The target was the CRISPR system Cms protein Csm2 from Fervidobacterium thailandense, or possibly one domain of it: MVEKLDKIEKEVETVLNIGNCDPDGSGMIQVADKYASKTARNVTTTQIRKVFNQISKLAPGNSNCKYSLNMILVNFIYNSKRHSYPPGFTNFIVSLIKRTVESGKDEVRRFKDFFEAYLAYHKYHRGK

The starting design was a 63-residue minibinder: NSADENKTPEEHEAEIERLYAEGTPSEREMIEFVRRNYGKLPKRDQAELLREVLRLLRLVDAQ

A model of the two together, with the target as the first chain:
Amino acid sequence: MVEKLDKIEKEVETVLNIGNCDPDGSGMIQVADKYASKTARNVTTTQIRKVFNQISKLAPGNSNCKYSLNMILVNFIYNSKRHSYPPGFTNFIVSLIKRTVESGKDEVRRFKDFFEAYLAYHKYHRGK
Amino acid sequence: NSADENKTPEEHEAEIERLYAEGTPSEREMIEFVRRNYGKLPKRDQAELLREVLRLLRLVDAQ
């Protein structure tokens, strides 16, 4: 239980490149592939595209990013509840967004990049 | 689910008000955000959303 939360925290740090821990992005890609595989059956392409549309509008460094990230967070939680997303995925995404809200433009950029990778791998895993 | 089915909209509103009164400043901001942006939902659904938002935020903060 504690180990599971520690793992999510490390994944979040990897995705956001905290302390320059993932400068080439290979860890971020690995995390994206992992969660895309786990959610290929439970999260539809339509649901992901709705979240993607909100994320694609984030402009790193814009004063509206905190507001926009909070909107994405609440909307995600709403849909996670409605569609019964896997709890591990939900906890990861909530942790990721919350850490991004507390961070700067570089972390917002990594958040956007992560979701691009997640979407690509999700499409791949749905097609298998 | 059965407990929420038995509550009136007024009881759900009272729950939301209690969450606000007992909340941290950060939680109060989130409750205001939900009221502003999800106010069209039935009060039952607003209360369910807020309970889940606060639960997850507290879970993440506990690590």

Nothing was measured in the lab; the structures and the effects of substitutions were all computed predictions.

The site was a helical surface of the target, with hydrophobic M71, V74, I77 and V94 set among tyrosines, asparagines and lysines. The binder's third helix brought F33, V34, N37 and Y38 against the target's Y67 to N75 stretch. Its fourth helix laid L49, V53, L56 and V60 along a track from target V74 and Y78 to V94 and S95, and binder D61 formed a salt bridge with target K98.

## Step 1: V34F and L59I

With V34F and L59I, predicted affinity rose, and the variant became the working design. In the third helix, F34 met target V74 as the valine had, but with a broader nonpolar face. In the fourth, I59 only grazed target N91, like the leucine before it. Binder E29 gained a salt bridge to target K66, and binder V53 reached V74 as F33 drew away from it. Better burial of V74 was a plausible cause, though neither substitution was tested alone.

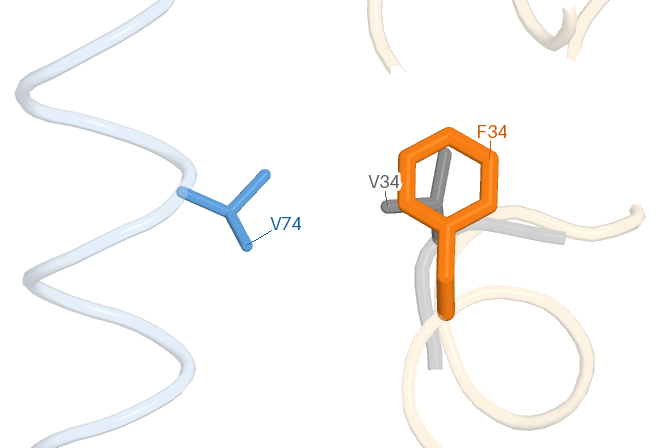
V34F beside target V74, with the old side chain in gray, the new one in orange and target residues in blue. The close-ups each come from a single predicted structure, whose polar contacts are dashed; the discussion ignores those that don't recur across predictions.

## Step 2: F33Y and Y38L

Pairing F33Y with Y38L made predicted affinity fall sharply. Binder F33 had rested against target Y67, N70 and M71, while Y38 had covered M71 and V74 and hydrogen-bonded to N75. The variant could not be placed reliably on the target, so its contacts were unknown. Burying a new hydroxyl at 33 or losing the ring at 38 could each have been costly.

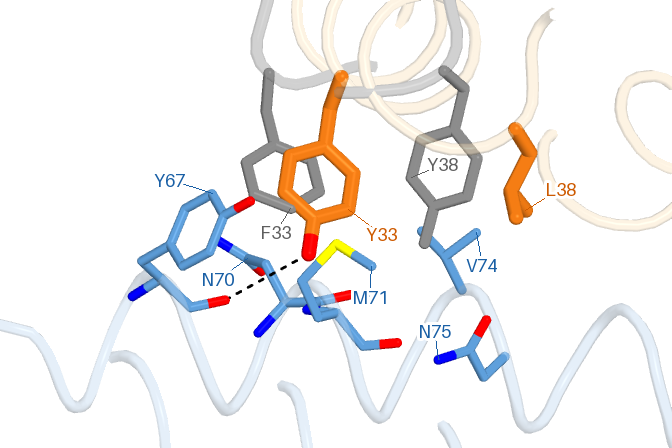
F33Y and Y38L with target Y67, N70, M71, V74 and N75.

## Step 3: L56Y and I59M

Predicted affinity fell steeply with L56Y and I59M. In the fourth helix, Y56 kept the leucine's partners, target I77, T90 and V94, and M59 settled against target L5 and N91, while binder E52 lost I77. The contacts did little to explain so large a drop. Perhaps the bulkier, more polar tyrosine fitted poorly where leucine had sat.

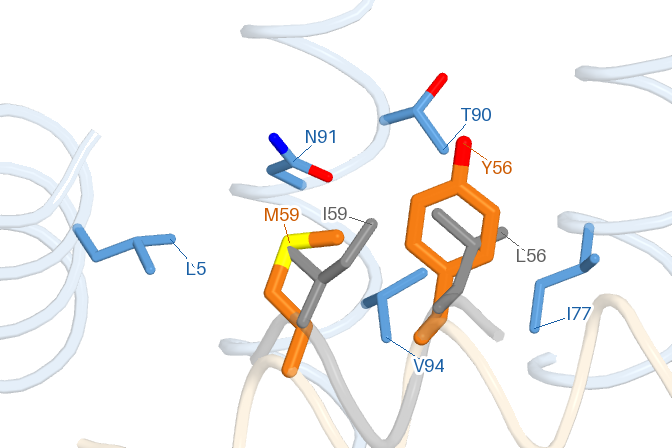
L56Y and I59M among target L5, I77, T90, N91 and V94.

## Step 4: Y38F

Y38F raised predicted affinity and was carried forward. Removing the hydroxyl cost the hydrogen bond to target N75, but the ring stayed against M71 and V74. A polar group must shed water to enter an interface, and this one's hydrogen bond may not have repaid that cost on a largely nonpolar patch.

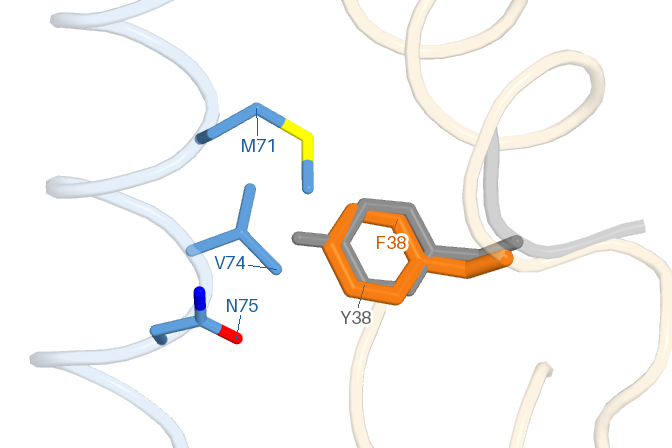
Y38F near target M71, V74 and N75.

## Step 5: F38P and V60A

F38P together with V60A lowered predicted affinity, and the pair was dropped. P38 kept no lasting hold on target M71 or V74, and A60 retained target S95 but lost V94. Binder N37 no longer nestled against Y67 and M71, and V53 left V74, although binder Q63 picked up target I8. Proline lacks both an aromatic face and the backbone NH that a helix uses, making it the likelier cause.

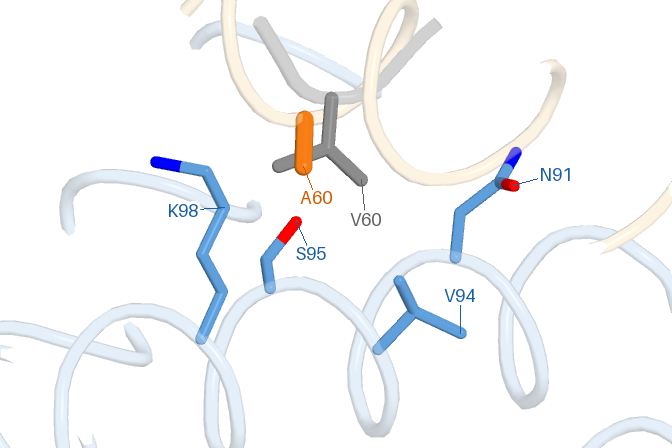
V60A with target N91, V94, S95 and K98.

## Step 6: F33I

On its own, F33I produced a large fall in predicted affinity. The phenylalanine's fit against target Y67, N70 and M71 gave way to a complex with no trustworthy arrangement. Isoleucine is also hydrophobic, so the result suggested that this patch needed the reach and flat shape of the ring.

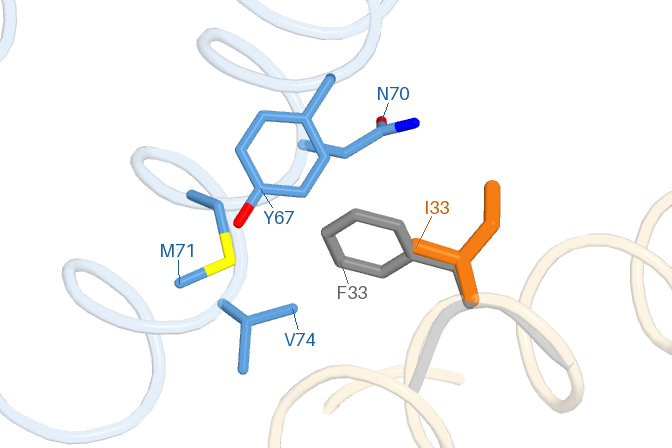
F33I, laid onto the earlier design's pose, with target Y67, N70, M71 and V74.

## Step 7: V53Y

Predicted affinity dropped heavily with V53Y. Binder V53 had sat in the fourth helix against target V74 and I77, and with tyrosine there the binding mode became uncertain. The space was probably too tight for a large ring with a polar tip.

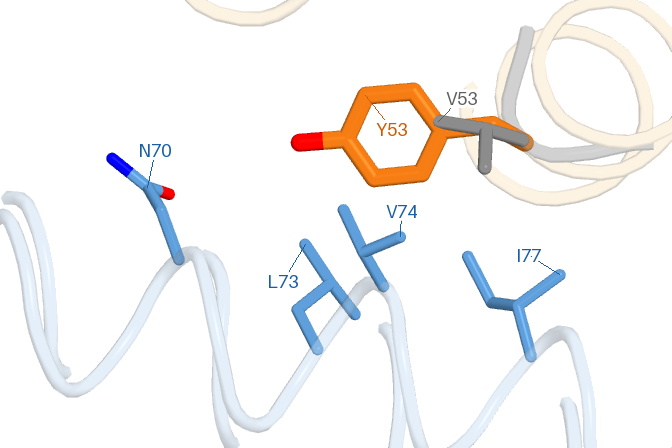
V53Y beside target N70, L73, V74 and I77.

## Step 8: E29D and N37K

After E29D and N37K, both in the third helix, predicted affinity fell a long way. E29 had paired with target K66, and N37 had hydrogen-bonded to Y67 while lying against it and M71. No dependable complex emerged. The shorter aspartate may have fallen short of K66, or the lysine may have brought an unwelcome charge near it.

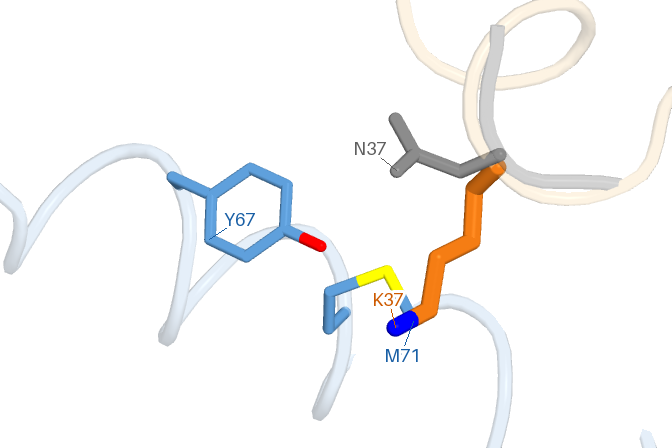
N37K, laid onto the earlier design's pose, with target Y67 and M71.

## Step 9: V53I and V60I

V53I and V60I left predicted affinity about level, and the working design kept both valines. I53 still touched target V74 and I77, and I60 still touched V94 and S95, while binder L49 slipped off V74. Each position apparently had room for an extra carbon, with no net benefit from the pair.

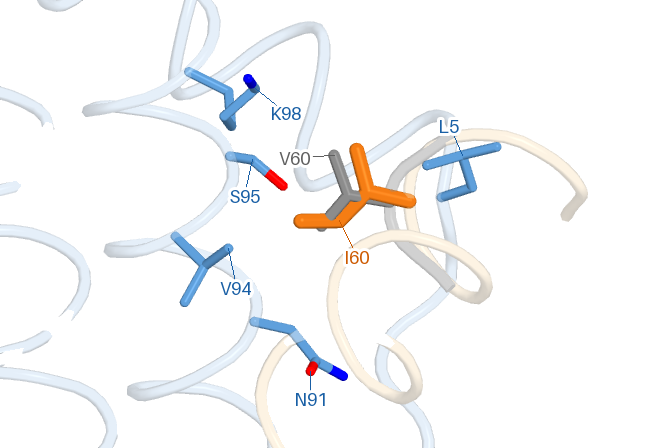
V60I with target L5, N91, V94, S95 and K98.

## Step 10: V60A

With V60A alone, predicted affinity rose, and alanine joined the working design. It kept target S95 and gave up V94, so added contact did not explain the gain. Alanine suits a helix better than the beta-branched valine or isoleucine and may have steadied the end of the fourth helix. The result also pointed to the proline as the source of the loss in step 5.

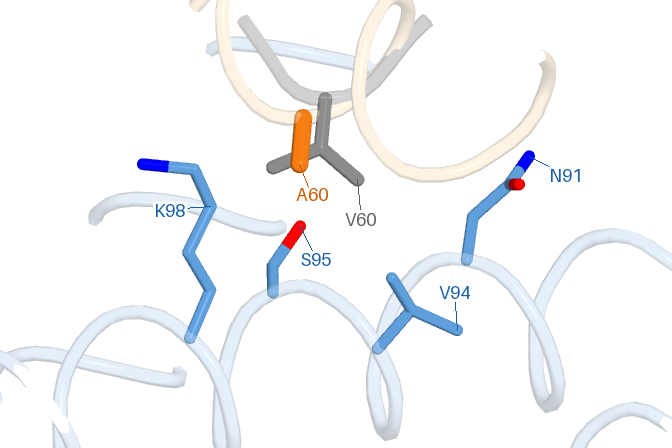
V60A against target N91, V94, S95 and K98.

## Step 11: K40G and L41M

Combining K40G and L41M brought a rise in predicted affinity, and both were kept. These residues lay in the loop between the third and fourth helices, where neither had held steady contact with the target. G40 still made none, and M41 only brushed target Y78. Glycine may have eased the turn, but the contacts offered no clear explanation.

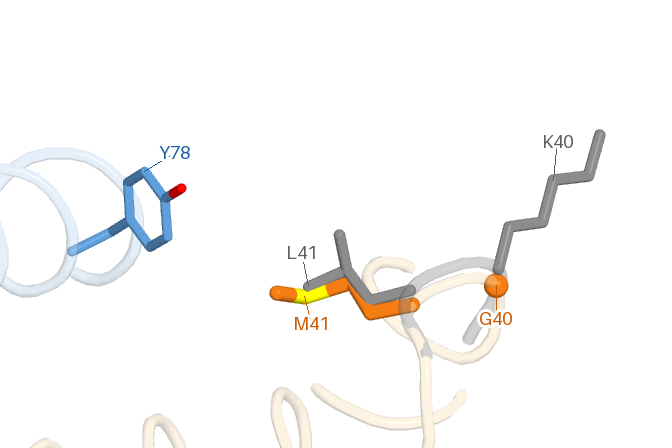
K40G and L41M near target Y78.

## Step 12: M30V and F33T

Predicted affinity fell markedly with M30V and F33T. In the third helix, M30 had skimmed target N70, L73 and V74, whereas V30 rested on L73. T33 kept N70 and M71 but lost Y67, as did binder N37, hydrogen bond included. Binder F38 shifted from M71 to Y78, and new contacts from binder E29 to K66 and R36 to Y67 did not compensate. This fitted a need for the ring at 33, though V30 may have contributed.

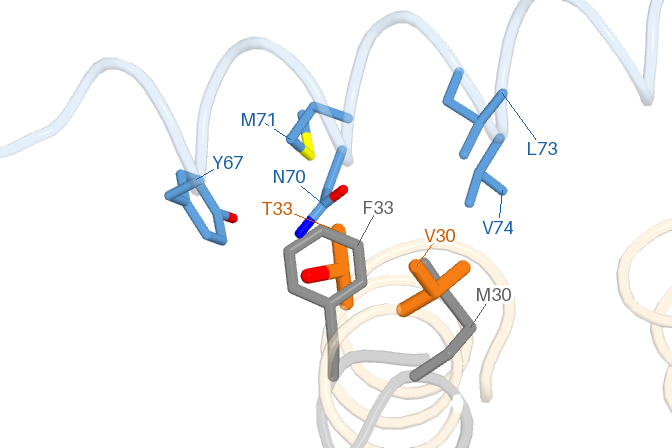
M30V and F33T with target Y67, N70, M71, L73 and V74.

## Step 13: N37D and L49Q

N37D with L49Q sent predicted affinity far down, leaving no credible placement of the binder. N37 had been the neutral hydrogen-bond partner of target Y67, and L49, in the fourth helix, had lain against V74, I77 and Y78. A charge beside target M71 or an amide on that hydrophobic patch could each have been expensive to bury.

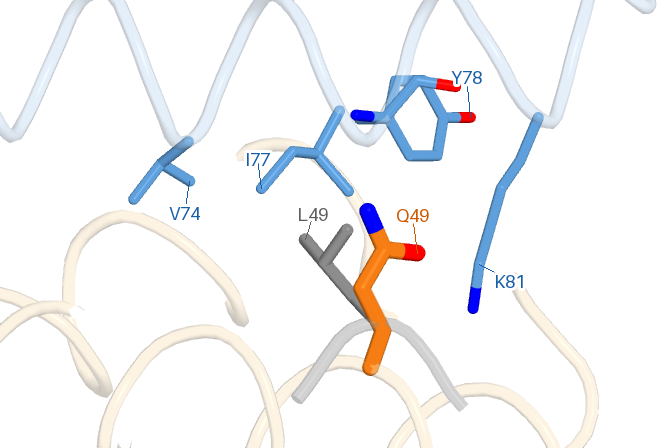
L49Q with target V74, I77, Y78 and K81.

## Step 14: E32D

E32D made essentially no difference to predicted affinity and was not retained. Although this position lay in the third helix, neither acid engaged the target steadily, which probably explained why shortening it mattered so little.

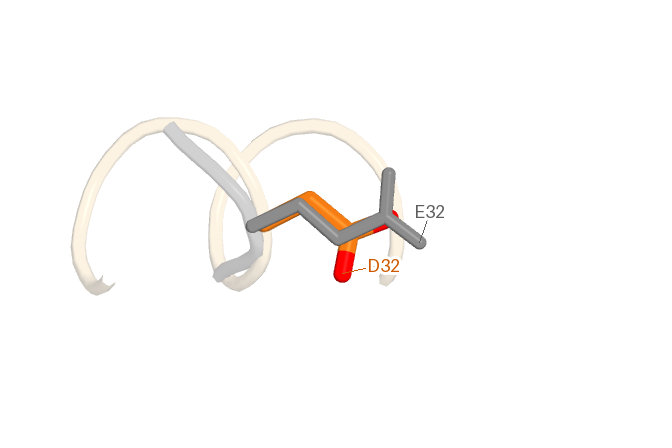
E32D, with no target residue close enough to be drawn.

## Step 15: M30W and L49Y

A steep fall in predicted affinity followed M30W and L49Y. The methionine had lightly touched target N70, L73 and V74, and the leucine had fitted against V74, I77 and Y78. The variant's position was too uncertain to assign new contacts. Large, rigid rings on either side of V74 may have held the helices off the surface.

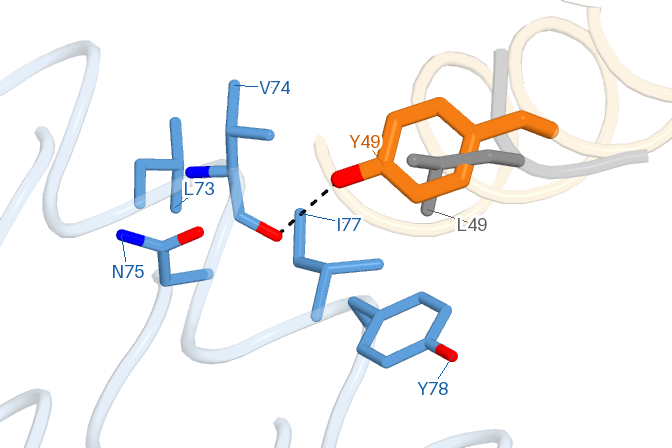
L49Y among target L73, V74, N75, I77 and Y78.

## Step 16: F33M and F34E

With F33M and F34E, predicted affinity fell substantially. M33 preserved contact with target Y67, N70 and M71, but E34 let go of V74. Binder L49 also lost V74, F38 lost M71, and N37 lay less closely against Y67. New contacts from binder M30 to V74, M41 to Y78 and E48 to K81 did not make up the difference. A carboxylate was a poor match for V74, and flexible methionine may have been an inadequate stand-in for the ring.

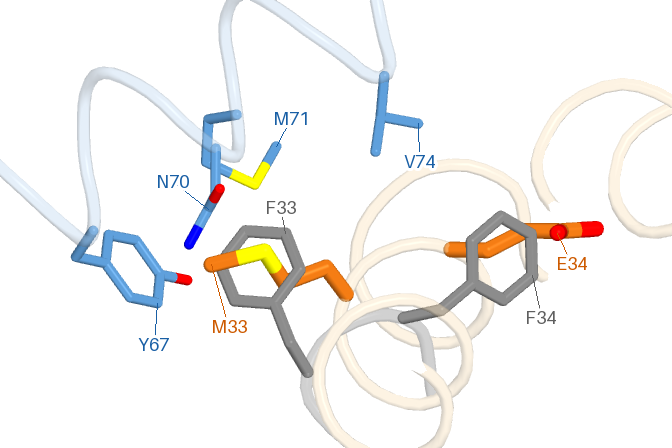
F33M and F34E with target Y67, N70, M71 and V74.

## The final design

The best design was the one reached in step 11, carrying V34F, Y38F, K40G, L41M, L59I and V60A: NSADENKTPEEHEAEIERLYAEGTPSEREMIEFFRRNFGGMPKRDQAELLREVLRLLRIADAQ

Its interface was modelled with confidence, and its predicted affinity was far above that of the starting design.

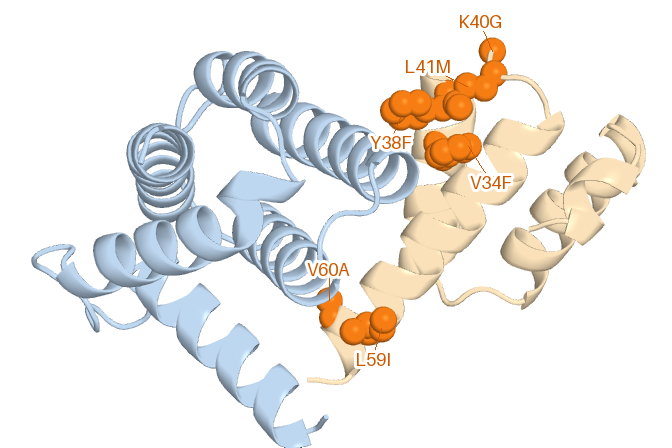
The final complex, with the target in pale blue, the binder in pale orange and side chains that differ from the start as orange spheres.

## What this target wants

The predictions favored a hydrophobic center around target M71, V74 and I77. On the binder's third helix, that meant phenylalanines at 33, 34 and 38. Every variant replacing F33 fared much worse, though only isoleucine was tested alone, and at 38 phenylalanine outperformed tyrosine despite losing a hydrogen bond.

On the fourth helix, the predictions favored aliphatic side chains of moderate size: leucine at 49, valine or isoleucine at 53 and leucine at 56, covering target V74, I77, Y78 and V94. Alanine was preferred at 60, and G40 with M41 suited the loop.

Around this center, the best design kept neutral N37 hydrogen-bonded to target Y67, and E29 and D61 paired with target K66 and K98. Binder L57 also met target L73 and K98, E52 met I77 and K81, and Q63 hydrogen-bonded to S95, but positions 52, 57, 61 and 63 were never varied.

The predictions argued most directly against losing the ring at 33 or placing tyrosine at 53. With less certainty, because the substitutions came in pairs, they disfavored proline at 38, charges at 34 or 37, glutamine at 49 and bulky aromatics at 30, 49 or 56.